The target is ribonuclease BN from Metallosphaera tengchongensis.

Target sequence: MLNFDNMIWNKLVVYLDLRMKGKKVSFLNLGSSLGISDKSNKLNAIVFTISENENIDLNKVIEVLSFAKTMRIEALMAIVDKYGDITYYNLEEISLHK

Starting nanobody, numbered sequentially along the chain: QVQLVESGGGLVQAGGSLRLSCAASGSISSLIDMGWYRQAPGKERELVAAIWIIIGAAYYADSVKGRFTISRDNAKNTVYLQMNSLKPEDTAVYYCAADDFLRGKDYWGQGTQVTVSS

Predicted structure:
Amino acid sequence: MLNFDNMIWNKLVVYLDLRMKGKKVSFLNLGSSLGISDKSNKLNAIVFTISENENIDLNKVIEVLSFAKTMRIEALMAIVDKYGDITYYNLEEISLHK
Amino acid sequence: QVQLVESGGGLVQAGGSLRLSCAASGSISSLIDMGWYRQAPGKERELVAAIWIIIGAAYYADSVKGRFTISRDNAKNTVYLQMNSLKPEDTAVYYCAADDFLRGKDYWGQGTQVTVSS
């Protein structure tokens, strides 16, 4: 298991960017995910991190969306490019509601 | 099709413990979560706990947090619900459920009675 460094790097880059934006951020035990919490430490969003060069694991994305729906929180995807720039997407439930 | 087989229900004194098991078989590769619902007489069915298969996240209803633990044995495709510090209000039929994303449907076990006496 030697791809761990890429996962940590993506999470760290996104963590620092969110902290710089004033968000209360935590590392989650959910693979490539971070949590955003409110003032009372209640989880408000989950952020799935991925490099722009990685294949998207659709099964993981589906599970993140399902989990966020159950928790009644937002699901975001953070894509980190080769320069360390981050684009955030709000993950909508694709066809789960319709 | 997916078959869910539950076991472990029964009668227990308040403060006691039970462990429920749910084994999944059949076309299970598209399941995204498994979990437990419960329904007491005259009440709506409520989600008690769920576990997401790939990401490993767990959900617990507020009424059971700290007392119940959901876990999964990947090799056996089996989900367990450890129920500790049981209260009379935990009395219900407990149903195993699994969510199948590709088929857009939930699968349900037949239910197992849990009765907690004072």
């Amino acid at each position: 298991m030697l791809n761990f460094d890429n996962m940590i790097w993506n999470k760290l880059v996104v963590y620092l960017d969110l902290r710089m934006k004033g968000k209360k951020v935590s590392f989650l035990n959910l693979g490539s995910s971070l949590g955003i919490s409110d003032k009372s430490n209640k989880l408000n969003a989950i952020v799935f991190t991925i490099s722009e060069n990685e294949n998207i694991d659709l099964n993981k994305v589906i599970e993140v969306l399902s989990f966020a729906k159950t928790m009644r929180i937002e699901a975001l995807m953070a894509i980190v490019d080769k320069y360390g720039d981050i684009t955030y997407y709000n993950l909508e439930e694709i066809s789960l509601h319709k | 099709q997916v078959q869910l087989v539950e076991s472990g229900g029964g009668l227990v004194q308040a403060g006691g413990s039970l462990r429920l098991s749910c084994a999944a078989s059949g076309s299970i590769s598209s399941l995204i979560d498994m979990g437990w619902y419960r329904q007491a007489p005259g009440k709506e069915r409520e989600l008690v706990a769920a576990i997401w298969i790939i990401i490993g996240a767990a959900y617990y209803a507020d009424s059971v947090k700290g007392r119940f633990t959901i876990s999964r044995d990947n090799a056996k495709n089996t989900v367990y619900l450890q129920m500790n510090s049981l209260k009379p209000e935990d009395t219900a039929v407990y149903y195993c459920a699994a969510d199948d994303f590709l088929r857009g449907k939930d699968y349900w076990g037949q239910g197992t009675q849990v009765t907690v006496s004072s």

All structures and outcomes described here are computed predictions, and no binding has been measured.

## Variant 1: A58T and D99E

Together, A58T and D99E appear to improve predicted binding. In the binder's CDR3, Asp99 has no steady target contact, whereas the longer Glu99 hydrogen-bonds to target Ser66. Position 58 in CDR2 only grazes target Phe67 before and after. The added reach may explain the gain, though the swaps are not tested apart. Both enter the working design.

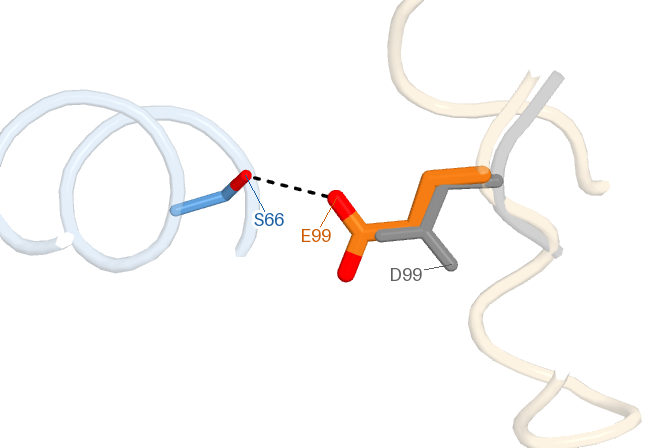
D99E beside target Ser66, with the old side chain in gray, the new in orange and the target residue in blue. Each close-up shows one of several predicted models, with close polar atoms joined by dashes; only those that persist from model to model count as bonds in the text.

## Variant 2: D33E and I55L

For the D33E and I55L variant, modelled binding deteriorates sharply. In CDR1, Glu33 loses the hydrogen bond that Asp33 makes to target Ser66, while in CDR2, Leu55 trades target Val64 for Leu30. The binder shifts, gaining a salt bridge from Glu99 to target Lys69 but losing packing at its positions 32, 54 and 57. Neither swap is kept.

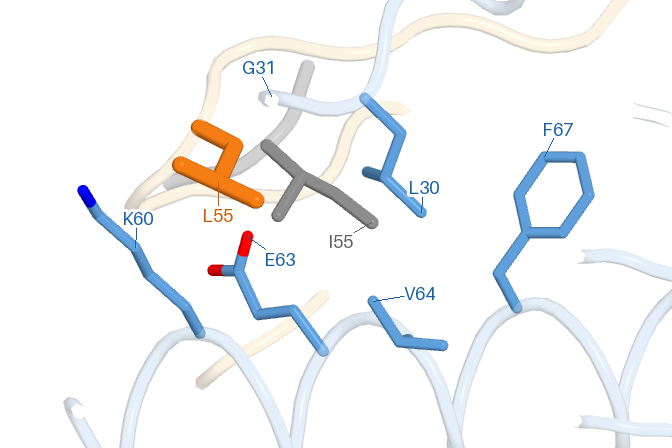
I55L among target Leu30, Lys60, Glu63 and Val64.

## Variant 3: I53S

Relative to the working design, I53S is predicted to be detrimental to binding. Ile53 in CDR2 hydrogen-bonds to target Glu63 through its backbone, but Ser53 hardly meets that residue, and binder Phe101 also parts from target Ile94. The branched isoleucine may help hold the loop in shape, and it stays.

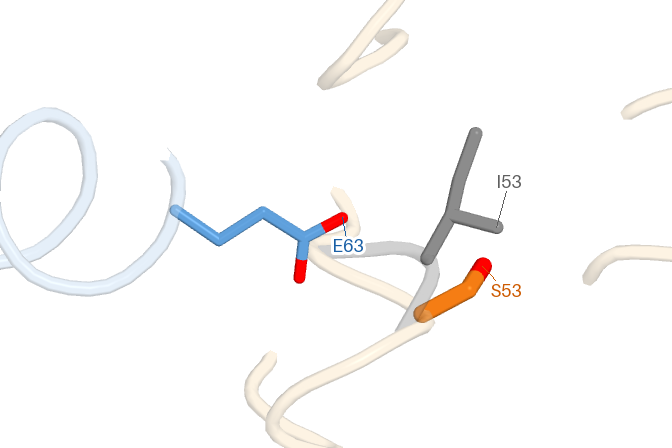
I53S beside target Glu63.

## Variant 4: I55V

I55V appears to impair predicted binding. Binder Val55 retains the contacts with target Lys60 and Glu63 but, like leucine, rests against Leu30 instead of Val64. Isoleucine's particular length and branching seem to suit this patch of helix, so it is retained.

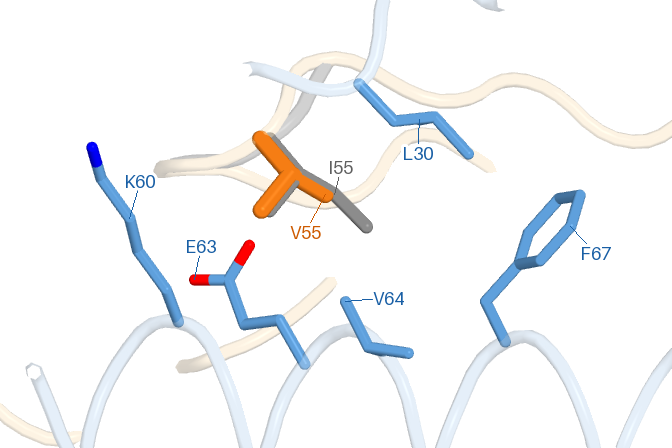
I55V with target Leu30, Lys60, Glu63 and Val64.

## Variant 5: I32V and A57D

With I32V and A57D, computed binding deteriorates greatly, and no reliable pose emerges. In the working design, Ile32 of CDR1 lies against target Ile62 and Glu63, and Ala57 of CDR2 against target Leu30 and Phe67. Burying a carboxylate in the latter, hydrophobic patch is plausibly costly, although Val32 may contribute. Both swaps are dropped.

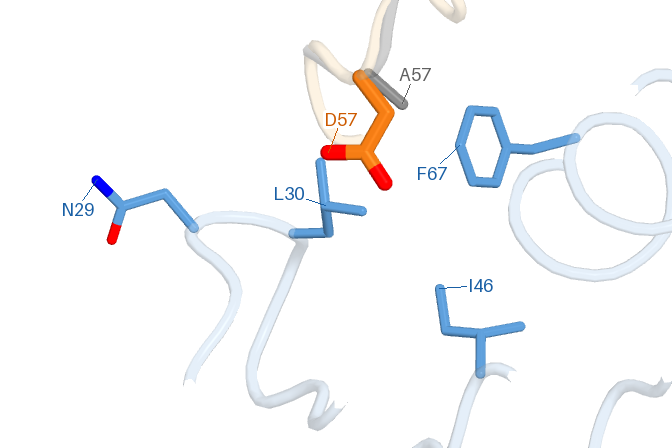
A57D laid onto the earlier design's pose, near target Leu30, Ile46 and Phe67.

## Variant 6: Y59E

Y59E is expected to be highly detrimental to binding. The ring of Tyr59 in CDR2 covers target Thr70 and Met71, and with glutamate there the binder cannot be placed confidently. A smaller, charged side chain is presumably a poor partner for this largely nonpolar surface. Tyr59 stays.

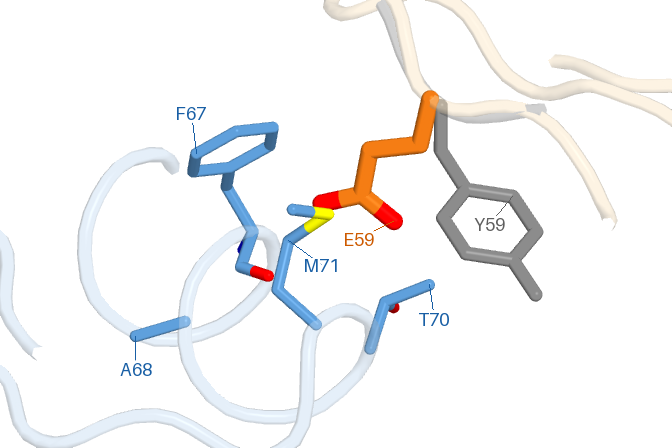
Y59E superimposed on the earlier pose, with target Phe67, Thr70 and Met71.

## Variant 7: I32T and I54R

I32T with I54R appears to strengthen modelled binding. Arg54 in CDR2 gives up packing against target Lys60, keeps the backbone hydrogen bond to Glu63 and adds a salt bridge to it. Binder Thr32 touches target Glu63 but no longer Ile62, and binder Phe101 exchanges target Ile94 for Leu65, Ser66 and Lys69. Charge pairing is a plausible cause, but the result belongs to both swaps, which are carried forward.

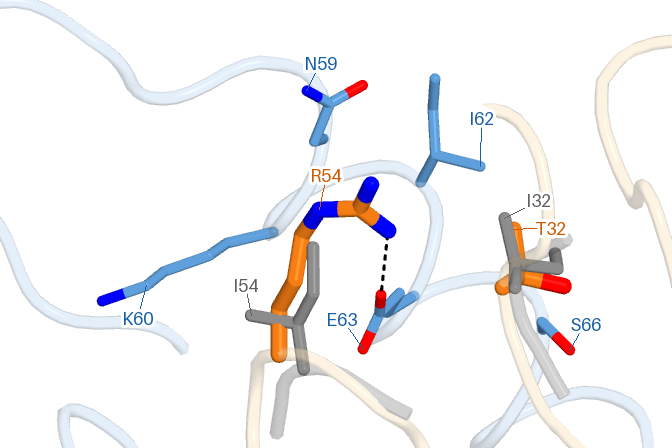
I54R and I32T with target Asn59, Lys60, Ile62 and Glu63.

## Variant 8: T32K

For the T32K variant, binding is predicted to improve. Binder Lys32 extends across target Glu63 and Ser66, where its positive charge may complement the glutamate. Elsewhere, binder Ile55 and Thr58 gain backbone hydrogen bonds to target Ser32 and Asn29, respectively. These gains apparently outweigh the lost bonds from binder Asp33 and Glu99 to target Ser66. Lys32 joins the working design.

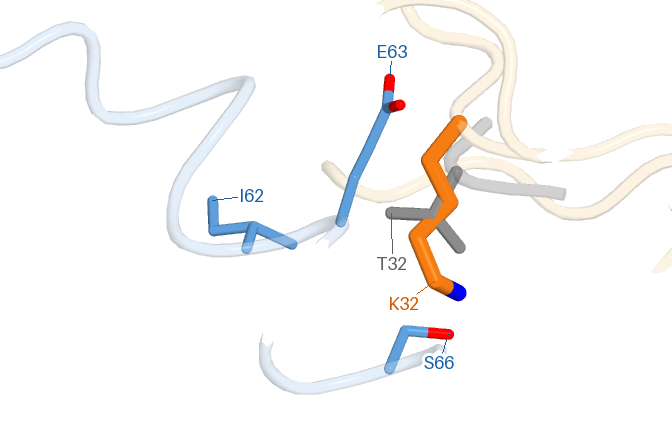
T32K beside target Ile62, Glu63 and Ser66.

## Variant 9: K32R and F101M

The pair K32R and F101M is likely beneficial for computed binding. Binder Arg32 preserves lysine's packing and adds a hydrogen bond to target Ser66. In CDR3, the flexible Met101 touches target Asn59 and Ile62, as Phe101 does, and also reaches Glu63. Both swaps are adopted.

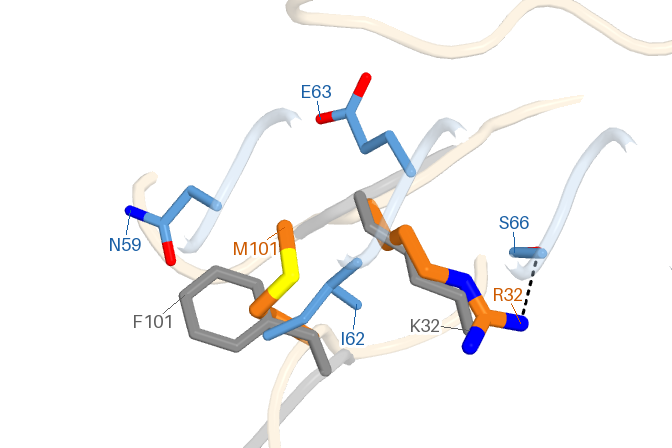
K32R and F101M with target Asn59, Ile62, Glu63 and Ser66.

## Variant 10: R54K and A57L

R54K with A57L appears to impair predicted binding severely, leaving no dependable pose. Lysine may not reproduce the pairing of binder Arg54 with target Glu63, and leucine may be too bulky where binder Ala57 meets target Leu30 and Phe67. The effects cannot be separated, and neither swap is kept.

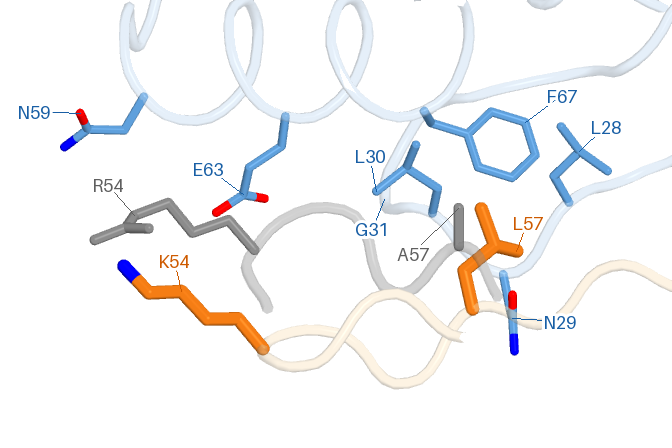
A57L and R54K with target Leu30, Asn59, Glu63 and Phe67.

## Variant 11: R32H and G56Q

For the R32H and G56Q variant, modelled binding deteriorates markedly. Binder His32 leaves target Ser66 for Asn59 and Ile62, while Gln56 in CDR2 only brushes target Asn29 and Leu30. Its neighbours Ile55 and Thr58 lose their backbone bonds to the target loop, perhaps because those depend on a conformation that glycine adopts easily. The working design is unchanged.

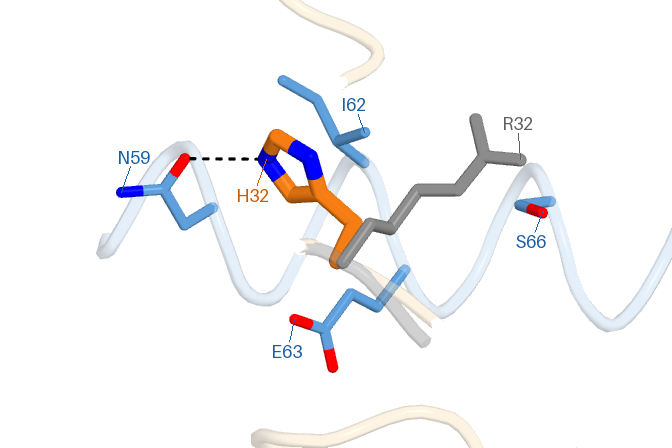
R32H among target Asn59, Ile62, Glu63 and Ser66.

## Variant 12: Y59E

Relative to the present working design, Y59E is predicted to be strongly detrimental. The binder again lacks a credible pose without its ring against target Thr70 and Met71. The contacts gained since variant 6 do not seem to compensate, and Tyr59 remains.

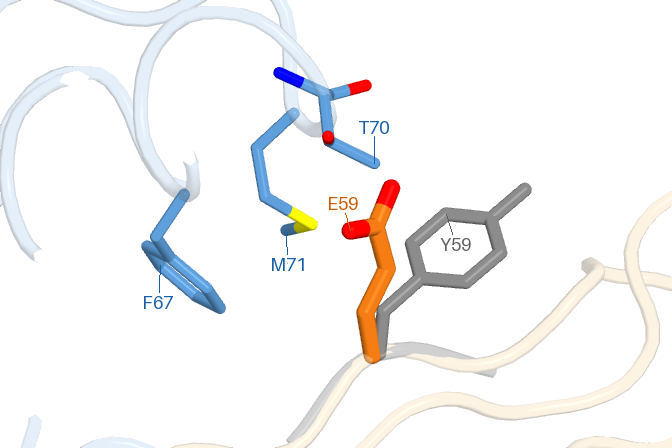
Y59E laid onto the earlier design's pose, beside target Phe67, Thr70 and Met71.

## Variant 13: L31P and Y59F

L31P and Y59F appear to weaken computed binding greatly. In CDR1, Leu31 scarcely touches the target, whereas Pro31 settles against target Asn59 and Ile62, but neighbouring Arg32 loses its hold on Glu63 and Ser66. Binder Phe59, lacking the hydroxyl, keeps target Met71 but not Thr70. Proline may distort CDR1, though either swap could be responsible. Despite new contacts elsewhere, both are discarded.

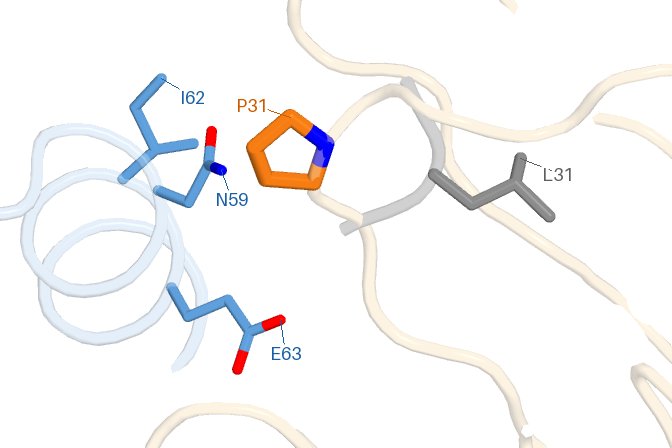
L31P with the old binder laid onto the new pose, near target Asn59, Ile62 and Glu63.

## Variant 14: L31I and R54K

With L31I and R54K, predicted binding deteriorates steeply, and the pose becomes uncertain. Binder Leu31 only skims target Glu63, whereas Arg54 forms a salt bridge to it. Suspicion therefore falls on lysine, although Ile31 could alter its own loop. Neither is retained.

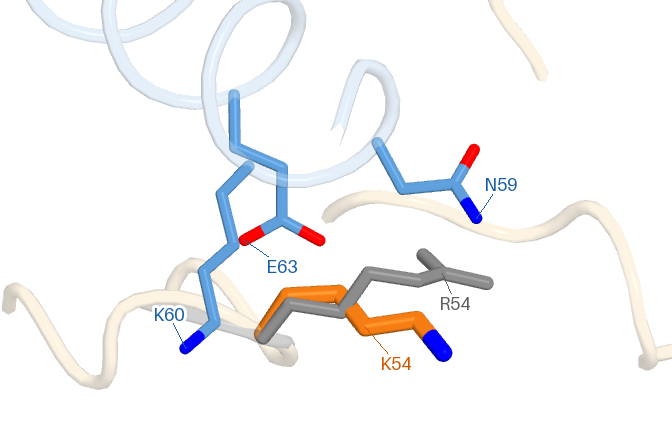
R54K beside target Asn59, Lys60 and Glu63.

## Variant 15: W52Y and I55L

W52Y with I55L is expected to be very detrimental to binding, and no trustworthy pose results. Trp52 in CDR2 spans target Glu63, Ser66, Phe67 and Thr70 and hydrogen-bonds to Ser66. Tyrosine probably cannot match that breadth and geometry, and Leu55 may again forfeit target Val64. Both swaps are dropped.

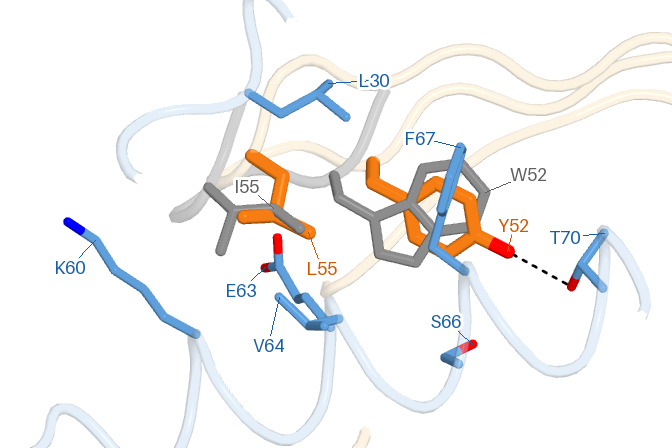
I55L and W52Y with target Glu63, Val64, Ser66, Phe67 and Thr70.

## Variant 16: R32K

R32K appears to impair modelled binding severely. Binder Lys32 still lies against target Glu63 and Ser66 but lacks the hydrogen bond to Ser66. Binder Ile55 also loses a bond to target Ser32, and Met101 its contact with Glu63. This lone reversal suggests that arginine, with its broad hydrogen-bonding group, accounts for much of the gain in variant 9. Arg32 stays.

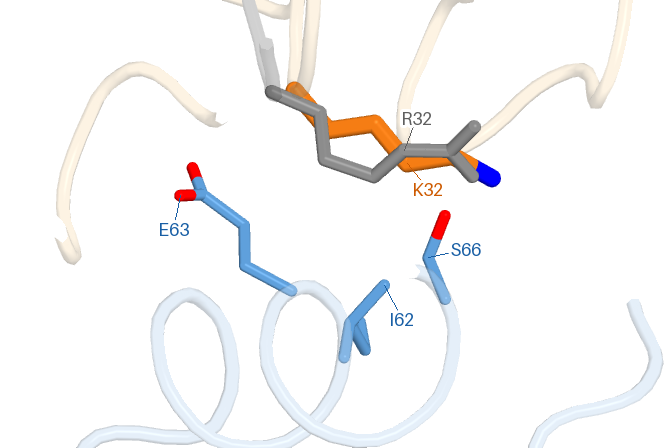
R32K beside target Ile62, Glu63 and Ser66.

## Variant 17: D33S and R54K

For the D33S and R54K variant, computed binding deteriorates greatly, with no well-defined pose. Binder Asp33 by now only grazes target Ser66, while Arg54 pairs with target Glu63. Every variant containing Lys54 fares badly, which suggests that charge alone is insufficient, though each carries another swap. The working design stands.

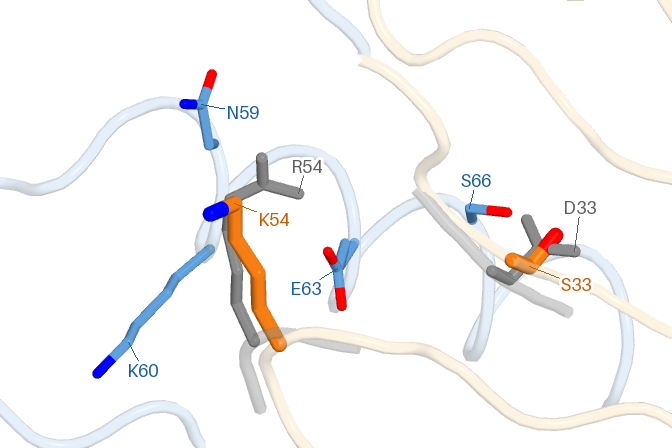
R54K and D33S with target Asn59, Lys60, Glu63 and Ser66.

## Variant 18: R54H and M101L

R54H with M101L is predicted to be highly detrimental to binding. Binder His54 hydrogen-bonds to target Glu63 but forms no salt bridge, as expected of a mostly neutral ring. Binder Leu101 exchanges target Asn59 and Glu63 for Ser66, while binder Arg32 turns from Ser66 to Asn59. Either disturbance could explain the loss, and neither swap is kept.

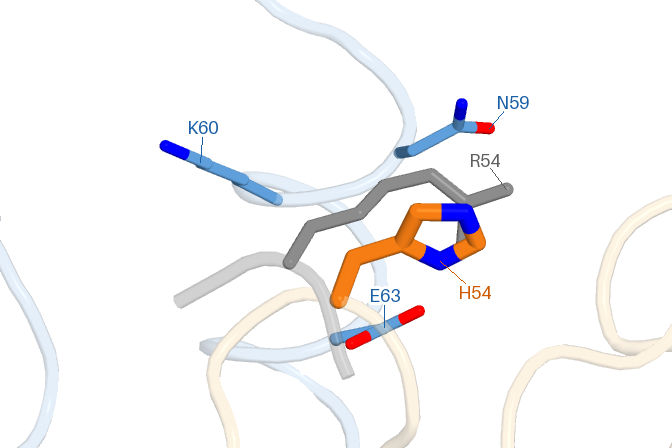
R54H beside target Asn59, Lys60 and Glu63.

## What the predictions favor

The best design is variant 9, which is predicted to bind far better than the start and has a confidently modelled interface. It carries I32R, I54R, A58T, D99E and F101M.

Final sequence: QVQLVESGGGLVQAGGSLRLSCAASGSISSLRDMGWYRQAPGKERELVAAIWIRIGATYYADSVKGRFTISRDNAKNTVYLQMNSLKPEDTAVYYCAAEDMLRGKDYWGQGTQVTVSS

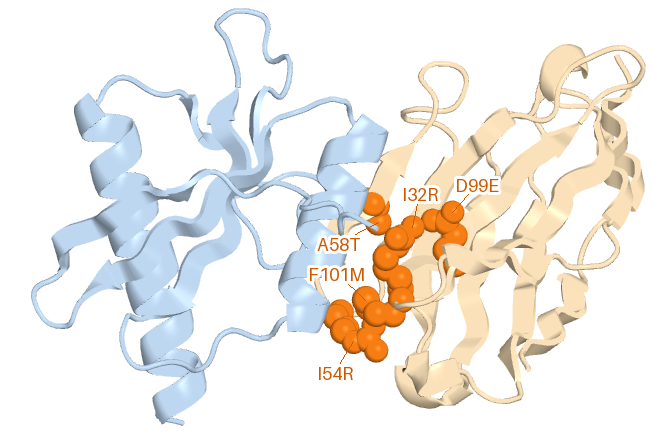
The final complex, with the target in pale blue, the binder in pale orange and side chains that differ from the start as orange spheres.

The predictions favor a binder that surrounds Glu63 and Ser66 on the target helix. Arginine suits binder position 32, where it hydrogen-bonds to Ser66, and position 54, where it forms a salt bridge to Glu63. The evidence for Arg54 comes only from paired swaps.

CDR2 carries most of the interface. The favored arrangement has a broad aromatic Trp52 across the helix, Tyr59 over target Thr70 and Met71, and a small, nonpolar Ala57 against target Leu30 and Phe67. Isoleucine is preferred at binder positions 53 and 55, and the CDR2 backbone bonds to target Glu63, Ser32 and Asn29. Binder Thr58, Glu99 and Met101 fit this arrangement, but their individual value is unresolved.

Single swaps argue against lysine at binder position 32, serine at 53, valine at 55 and glutamate at 59. Paired swaps also caution against charge or bulk at 57, proline at 31, and replacing Trp52, Arg54 or Gly56. At the central positions, the predictions favor an exact fit of shape and hydrogen bonding, which even a chemically similar side chain can upset.